Side-chain recognition between a minibinder and a DUF6894 protein

A glutamate on a loop of the target stood out at this site, where a hydrogen bond, a salt bridge and side-chain packing from the starting binder all converged. The target was a DUF6894 domain-containing protein from Alphaproteobacteria, possibly represented here by a single domain, and its partner was a helical minibinder of 94 residues. All structures and binding effects were predicted by a model, and experiments might show something different.

Target sequence: MAQYFLHVHNGTGFTRDEEGQDFADLTAARIGAIDGIRSILSEEVRSGALDLAGQVEVTDAAGHIALTLPFEEAVEIHRRSTTIEESL

Starting binder sequence: NNNGKSFEELVQDLKRAAKSPDAKEKARQVLEYAIEQYYKNPLLGKYFGRRIVNLAKVGSPEIRQALKEAGEELAGEFPDGNKSIYKKLKEVLQ

Predicted complex (target, then binder):
Amino acid sequence: MAQYFLHVHNGTGFTRDEEGQDFADLTAARIGAIDGIRSILSEEVRSGALDLAGQVEVTDAAGHIALTLPFEEAVEIHRRSTTIEESL
Amino acid sequence: NNNGKSFEELVQDLKRAAKSPDAKEKARQVLEYAIEQYYKNPLLGKYFGRRIVNLAKVGSPEIRQALKEAGEELAGEFPDGNKSIYKKLKEVLQ
Repeated sequence: MAQYFLHVHNGTGFTRDEEGQDFADLTAARIGAIDGIRSILSEEVRSGALDLAGQVEVTDAAGHIALTLPFEEAVEIHRRSTTIEESL
Repeated sequence: NNNGKSFEELVQDLKRAAKSPDAKEKARQVLEYAIEQYYKNPLLGKYFGRRIVNLAKVGSPEIRQALKEAGEELAGEFPDGNKSIYKKLKEVLQ
């Protein structure tokens, strides 16, 4: 078990995690961060907003960055916009 | 329990009710939303808790008062006052 702190940056501001959470390891913390990002996006899209510019910064108890996970890495975005970026 | 409403819908309900007798109840629903999200995922609850703290910082006096009164009513529903959204809200509203 290891303690990690999952801080959120997005267009609404910065959410510092002062509590932390216990995870089995860093892989488990990454999964928790992905789940948290998807949950934030899901709740905000209900209000008509989708802001993928955010990230979760995972730190250990000493404040060292162990992982930075952009919101866009937690989801797959499928759009029908151009032949350069997307294809059928 | 947010009755299927999104966070923004609950905030708009509070804003619309701010100068009415319903303001405290709408503020309670906003706070209960963040508490419910915490039990689903602590990251999610902390995120929406910070959103509410920001609402209290920039909101009208009526919104701030409603959040203060609702927060005092909910104080016993936070299992640990030292790590809850209520503690941070209490600091902003004092």

That glutamate, target Glu19, met binder Tyr38, Lys46 and Lys83. Much of the remaining interface came from the binder's third helix. Its Leu43 lay against target Leu6, Val8, Gly36 and Ile40, where the target's strands adjoined a helix, while its Tyr47, Arg50 and Arg51 addressed a polar area around target Asn10, Thr12 and Glu44. The binder's N-terminal loop reached target Arg46 and Ser47. Each candidate carried one mutation and was compared with the incumbent, the best design up to that point.

Candidate 1. Aspartate in place of binder Lys88 scored below the starting design and was dropped. Neither side chain made a lasting contact with the target from this position in the fifth helix. Elsewhere, binder Arg50 lost its hydrogen bonds to target Thr12 and its packing against Gly13. Reversing a positive charge may have been costly opposite an acidic target, but no direct contact accounted for the result.

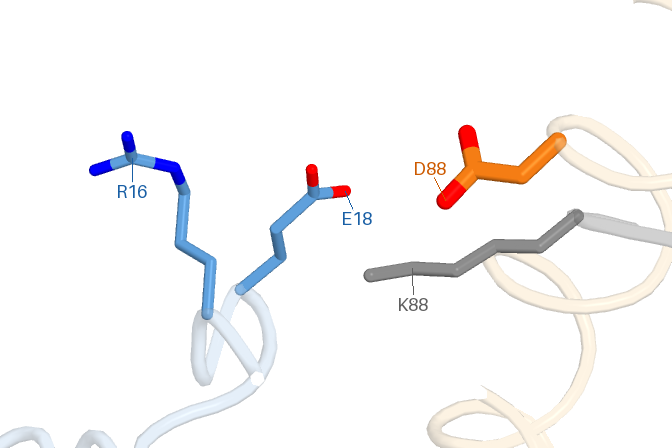
Aspartate (orange) in place of binder Lys88 (gray), with target Arg16 and Glu18 in blue. The close-ups each come from a single predicted structure, whose polar contacts are dashed; the discussion ignores those that don't recur across predictions.

Candidate 2. Leucine in place of binder Asn82 ranked higher, and this design became the incumbent. The asparagine, in the loop before the fifth helix, had no persistent target partner, and the leucine only grazed target Glu19. The larger changes lay nearby: binder Ser84 now packed against target Glu18 and hydrogen-bonded to Glu19, while binder Tyr38 lost its hydrogen bond to Glu19 and binder Lys46 its packing there. The leucine probably acted indirectly, by altering how the loop presented Ser84.

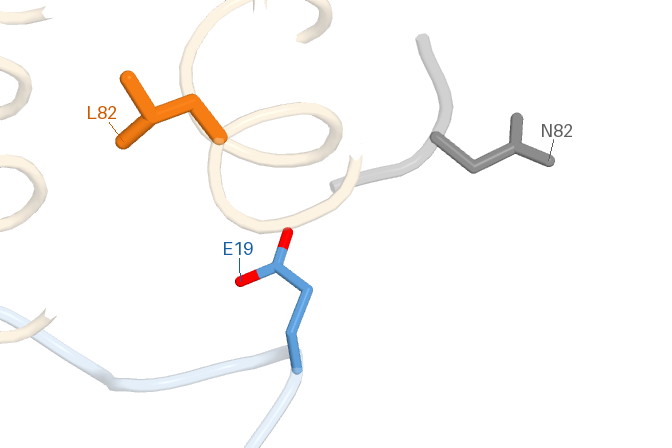
Leucine in place of binder Asn82, with target Glu19 drawn and the old binder overlaid on the new pose.

Candidate 3. Alanine in place of binder Lys46 was computed to be strongly unfavorable and was not kept. From the third helix, the lysine had formed salt bridges with target Asp17 and Glu19 and packed against Asp17. Alanine offered only a faint contact with target Thr15, and new hydrogen bonds from binder Tyr38 and Ser84 to the acidic loop did not make up the loss. A long, positively charged side chain appeared well matched to these neighboring carboxylates.

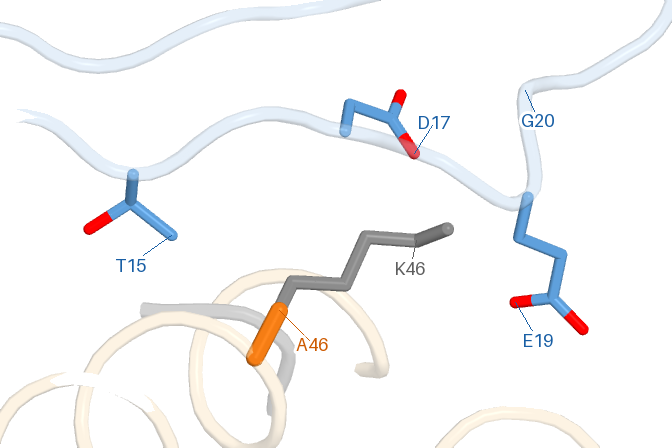
Alanine in place of binder Lys46, shown with target Thr15, Asp17, Glu19 and Gly20.

Candidate 4. Glutamate in place of binder Leu82 was expected to hurt, so leucine stayed. The light touch on target Glu19 disappeared, and binder Ser84 lost its packing against target Glu18 along with its side-chain and backbone hydrogen bonds to Glu19. Binder Tyr38 and Lys46 recovered their earlier contacts with Glu19, and binder Lys83 met Glu18. Charge repulsion may have contributed, but the neutral asparagine had also lacked the Ser84 arrangement, suggesting that the loss of leucine itself mattered.

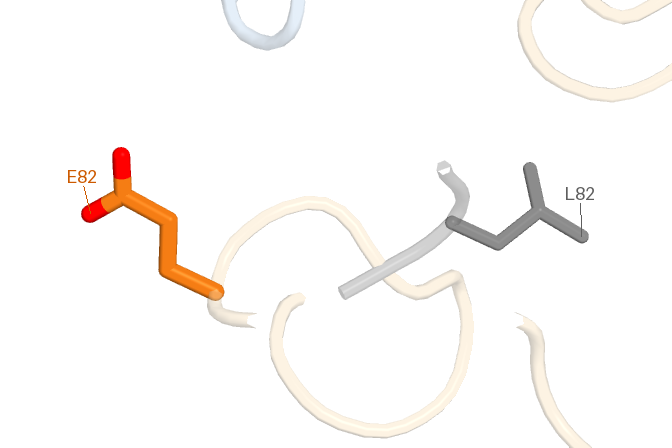
Glutamate in place of binder Leu82, with the old binder overlaid on the new pose and no target residue near enough to draw.

Candidate 5. With asparagine in place of binder Tyr47, the design scored far below the incumbent and was set aside. This third-helix tyrosine had hydrogen-bonded to target Asn10, Thr12 and Glu44, and had packed against those residues and Ile40. Asparagine preserved the bonds to Asn10 and Thr12 but gave up the bond to Glu44 and all of the packing. The binder's N-terminal loop also lost hydrogen bonds to target Arg46 and Ser47. Polarity alone seemed insufficient at a position where tyrosine supplied both a broad ring and a far-reaching hydroxyl.

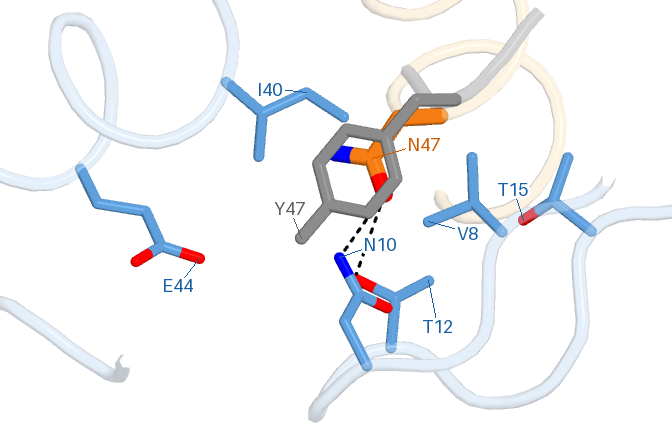
Asparagine in place of binder Tyr47, among target Val8, Asn10, Thr12, Thr15, Ile40 and Glu44.

Candidate 6. Glutamate in place of binder Asp80 was predicted to be harmless, though it offered no gain and the incumbent stood. Both loop residues merely brushed target Glu19, and no other contact changed. An extra methylene group, with the charge preserved, apparently mattered little at this edge of the interface.

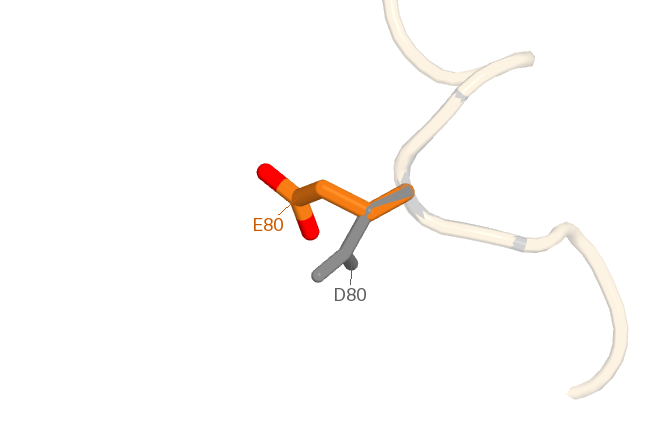
Glutamate in place of binder Asp80, with no target residue close enough to be shown.

Candidate 7. Phenylalanine in place of binder Leu44 ranked about level with the incumbent and was not adopted. Either side chain packed from the third helix against target Ser39, Ile40 and Glu43. The surroundings shifted in both directions: binder Phe7 and Tyr33 gained contacts with target Glu43, for example, while binder Leu43 lost its packing against target Ile40. This face of the target helix seemed to accept a larger hydrophobic group without rewarding it.

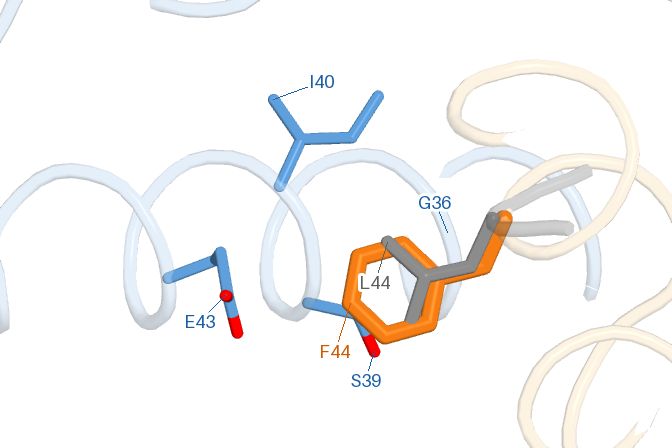
Phenylalanine in place of binder Leu44, beside target Ser39, Ile40 and Glu43.

Candidate 8. Serine in place of binder Pro42 was computed to be neutral, and proline remained. At the start of the third helix, the proline ring had rested against target Gln21, whereas serine hydrogen-bonded to the same residue. The backbone of binder Lys5 also lost its bond to target Arg46. A glutamine can offer either a packing surface or a polar partner, and the two arrangements appeared roughly equivalent here.

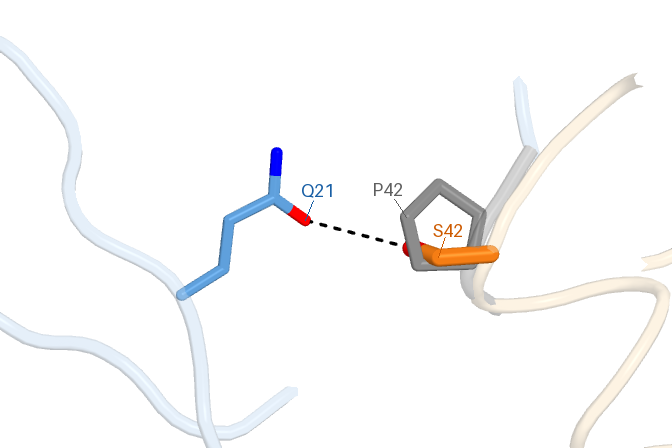
Serine in place of binder Pro42, next to target Gln21.

Candidate 9. Glycine in place of binder Leu82 ranked lower, leaving the incumbent unchanged. Glycine held no contact with the target, and binder Ser84 again came away from target Glu18 and Glu19 as binder Tyr38 and Lys46 resumed their former contacts with Glu19. Asparagine, glutamate and glycine differ widely in charge and flexibility, yet all fell behind leucine with a similar contact pattern. This strengthened the inference that leucine supported a useful loop geometry.

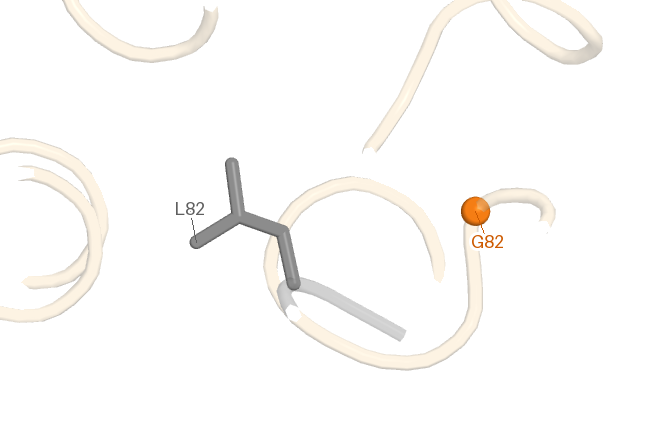
Glycine in place of binder Leu82, with the old binder superimposed on the new pose and no target residue within drawing range.

Candidate 10. Glutamine in place of binder Asn41 was predicted to be helpful and was carried forward alongside Leu82. In the loop leading into the third helix, asparagine had simply hydrogen-bonded to target Asp35. Glutamine kept that bond, reached the backbone of target Gly32 with another, and packed against Asp35, Gly36 and Ser39. Glycines leave a helix surface unusually accessible, and the longer side chain plausibly took advantage of that space.

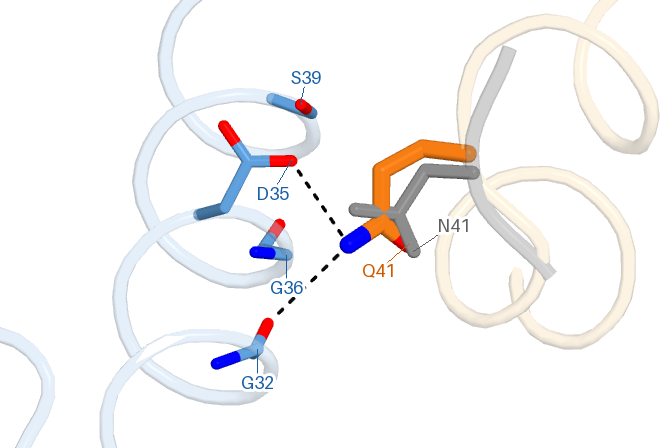
Glutamine in place of binder Asn41, with target Gly32, Asp35, Gly36 and Ser39.

Candidate 11. Glutamine in place of binder Arg50 scored about the same as the new incumbent, which was retained. The third-helix arginine had lain along target Thr12 through Thr15, hydrogen-bonding to both threonines and to the backbone of Thr12 and Phe14. Glutamine kept only the packing against Thr15, while binder Tyr47 gained contact with target Val8. The contacts did not explain why so extensive a network could be given up at no clear cost.

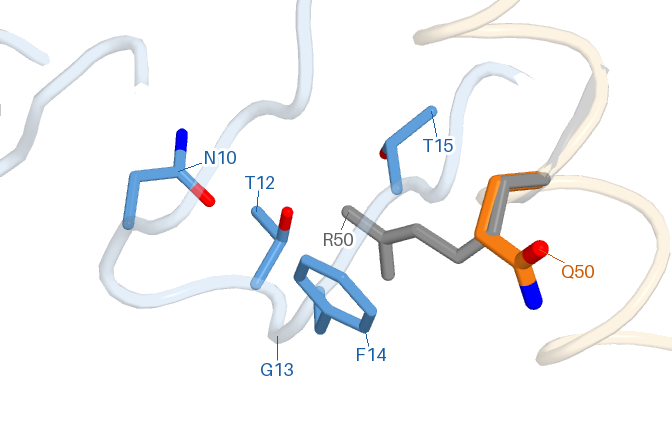
Glutamine in place of binder Arg50, alongside target Asn10, Thr12, Gly13, Phe14 and Thr15.

Candidate 12. Leucine in place of binder Phe48 was computed to be favorable, and it joined Gln41 and Leu82 in the incumbent. The phenylalanine had packed from the third helix against target Glu43, which leucine scarcely reached. However, binder Phe7 and Tyr33 now packed against that glutamate, and the Phe7 backbone hydrogen-bonded to it, although binder Ser6 lost its bond to target Ser47. Removing the bulky ring may have let the neighboring binder helices settle more closely around Glu43.

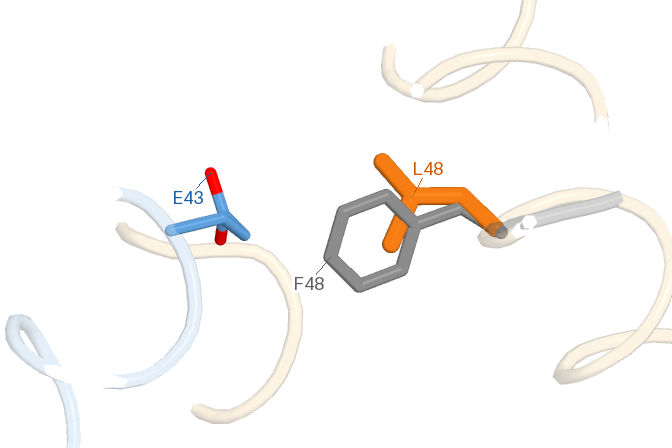
Leucine in place of binder Phe48, shown with target Glu43.

Candidate 13. Glutamine in place of binder Lys5 was expected neither to help nor to hurt, and lysine was kept. By this stage the N-terminal loop position made only glancing contact with target Arg46, whichever residue occupied it. Removing a positive charge near an arginine might relieve repulsion, but the contact was probably too slight for that to matter.

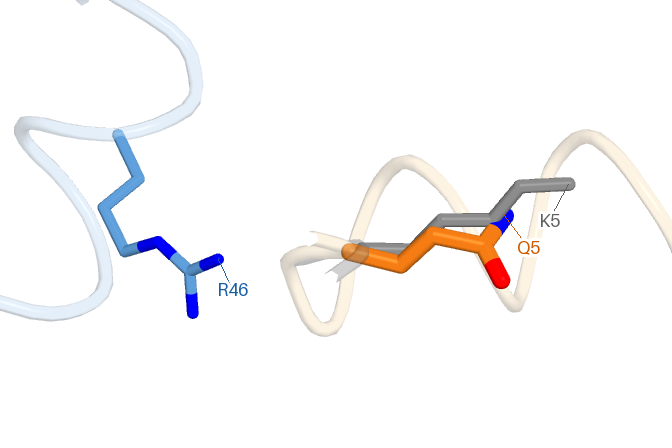
Glutamine in place of binder Lys5, near target Arg46.

Candidate 14. Leucine in place of binder Arg51 left the ranking essentially unchanged and was not taken up. The mutation removed a salt bridge from the third helix to target Glu44 but preserved packing against target Thr12, which binder Tyr47 now packed against as well. The added packing may have offset the loss, or the ion pair may have contributed little, as is common when water competes for the charges.

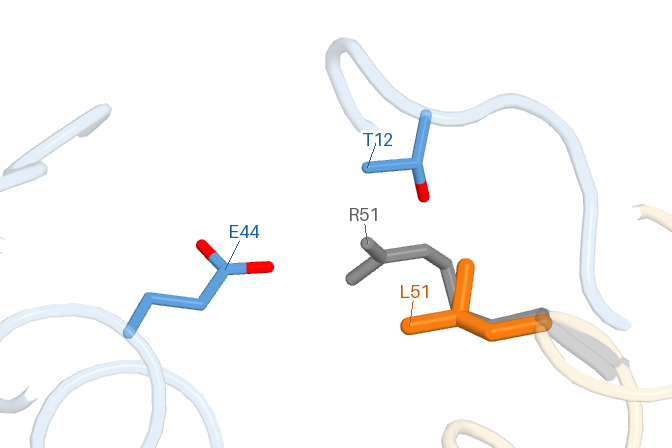
Leucine in place of binder Arg51, with target Thr12 and Glu44.

Candidate 15. Phenylalanine in place of binder Leu44, now in the presence of Gln41 and Leu48, was again predicted to be harmless but no better, so leucine remained. Packing against target Ser39, Ile40 and Glu43 persisted. Binder Leu43 traded target Ile40 for Val56, and binder Gln41 lost its hydrogen bond to target Asp35 and its contact with Ser39. In both backgrounds, the ring seemed to redistribute nearby contacts without net benefit.

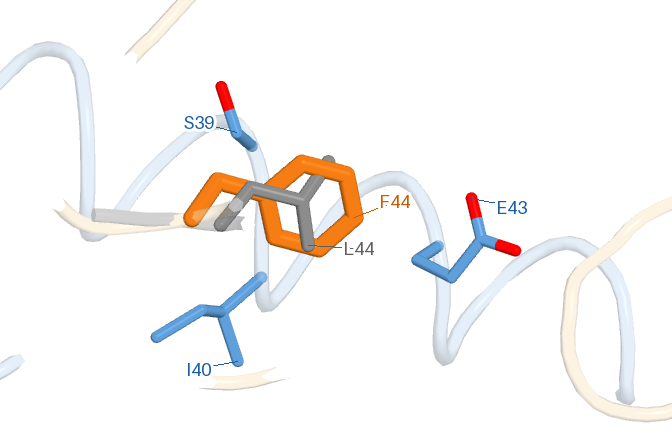
Phenylalanine in place of binder Leu44, drawn with target Ser39, Ile40 and Glu43.

Candidate 16. With phenylalanine in place of binder Gln41, the design scored on a par with the incumbent, and glutamine stayed. The ring packed only against target Ser39, giving up the hydrogen bond to Asp35 and the packing against Asp35 and Gly36. That bond therefore seemed dispensable. Glutamine and phenylalanine both reached Ser39, which asparagine had not done in the design that glutamine displaced, so reach may have counted for more than polarity.

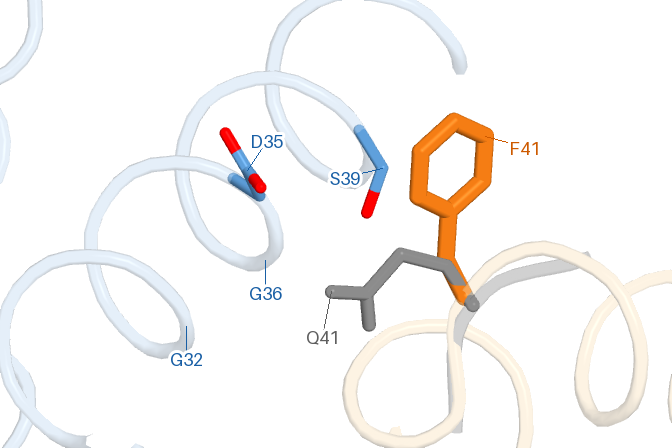
Phenylalanine in place of binder Gln41, beside target Gly32, Asp35, Gly36 and Ser39.

Candidate 17. Serine in place of binder Gly81 was predicted to be harmful and was rejected. The loop glycine had only skimmed target Glu19, whereas serine packed against it, as did binder Lys46. Binder Ser84, however, lost its packing against target Glu18 and its hydrogen bonds to Glu19, just as when Leu82 was replaced. Glycine permits backbone conformations that other residues resist, and the loop may have needed that freedom to position Ser84.

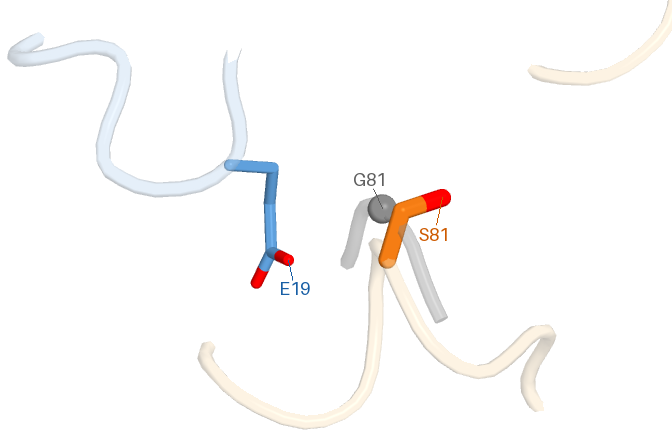
Serine in place of binder Gly81, next to target Glu19.

Candidate 18. Glutamate in place of binder Gln29 ranked neither clearly higher nor lower, and the incumbent held. Neither residue engaged the target steadily from this position in the second helix. The added negative charge presumably lay too far from the interface to be felt.

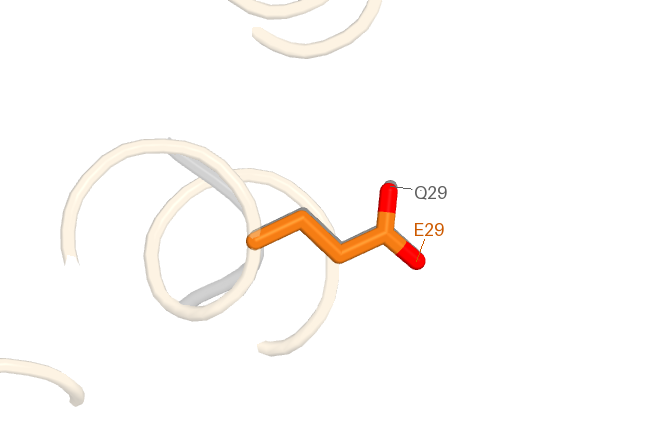
Glutamate in place of binder Gln29, with no target residue near enough to appear.

Candidate 19. Alanine in place of binder Gly71 was computed to make little difference and was not carried forward. This fourth-helix position had no sustained target contact before or after the mutation. Alanine generally favors a helix more than glycine does, but any such advantage did not show in the ranking.

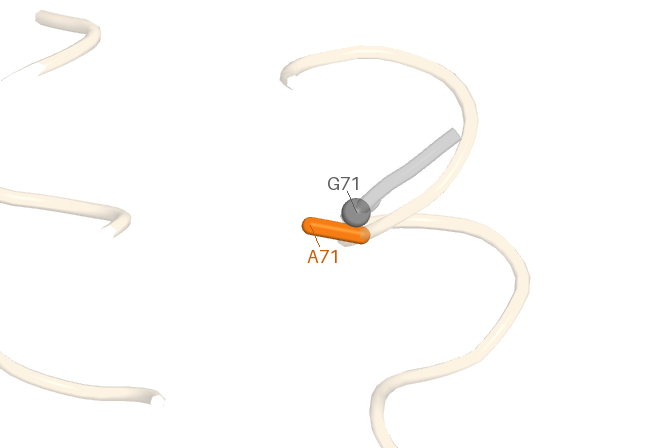
Alanine in place of binder Gly71, with no target residue close enough to draw.

The best design overall was candidate 12, which combined glutamine in place of binder Asn41, leucine in place of Phe48 and leucine in place of Asn82. It ranked far higher than the starting design, and its interface was predicted with confidence.

Final binder sequence: NNNGKSFEELVQDLKRAAKSPDAKEKARQVLEYAIEQYYKQPLLGKYLGRRIVNLAKVGSPEIRQALKEAGEELAGEFPDGLKSIYKKLKEVLQ

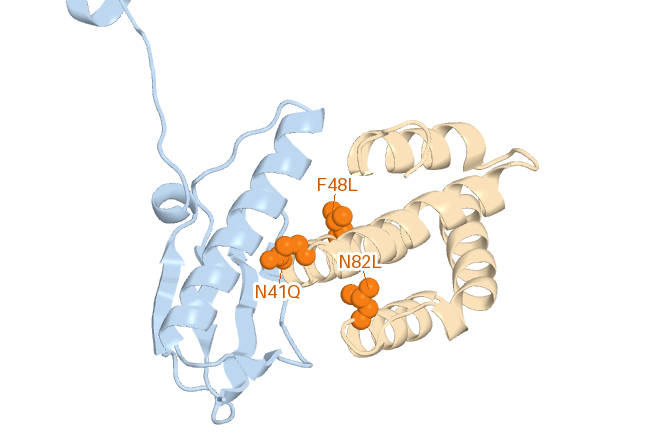
The whole final complex, with the target in pale blue, the binder in pale orange and the mutated binder side chains Gln41, Leu48 and Leu82 as orange spheres.

For this target, the predictions favored a binder anchored by its third helix. They called for a long, positive side chain, lysine, at binder position 46 opposite target Asp17 and Glu19, and for tyrosine at position 47 to combine packing with hydrogen bonding around target Asn10, Thr12, Ile40 and Glu44. Binder Leu43 occupied the hydrophobic patch, although no mutation tested its contribution. Around this core, the predictions preferred glutamine or phenylalanine to the shorter asparagine at binder position 41, accepted leucine or phenylalanine at 44, and preferred leucine to phenylalanine at 48. They also favored Gly81 and Leu82 in the binder loop, probably because these held Ser84 against target Glu18 and Glu19.

The mutations predicted to cost most were those that cut back binder Lys46 or Tyr47. Disturbing the glycine and leucine of the loop, or reversing the charge of Lys88, was also disfavored. Binder Pro42, Arg50 and Arg51 each tolerated the single replacement tried, so a residue's own contacts were an incomplete guide to its predicted value, and its effect on its neighbors deserved equal attention.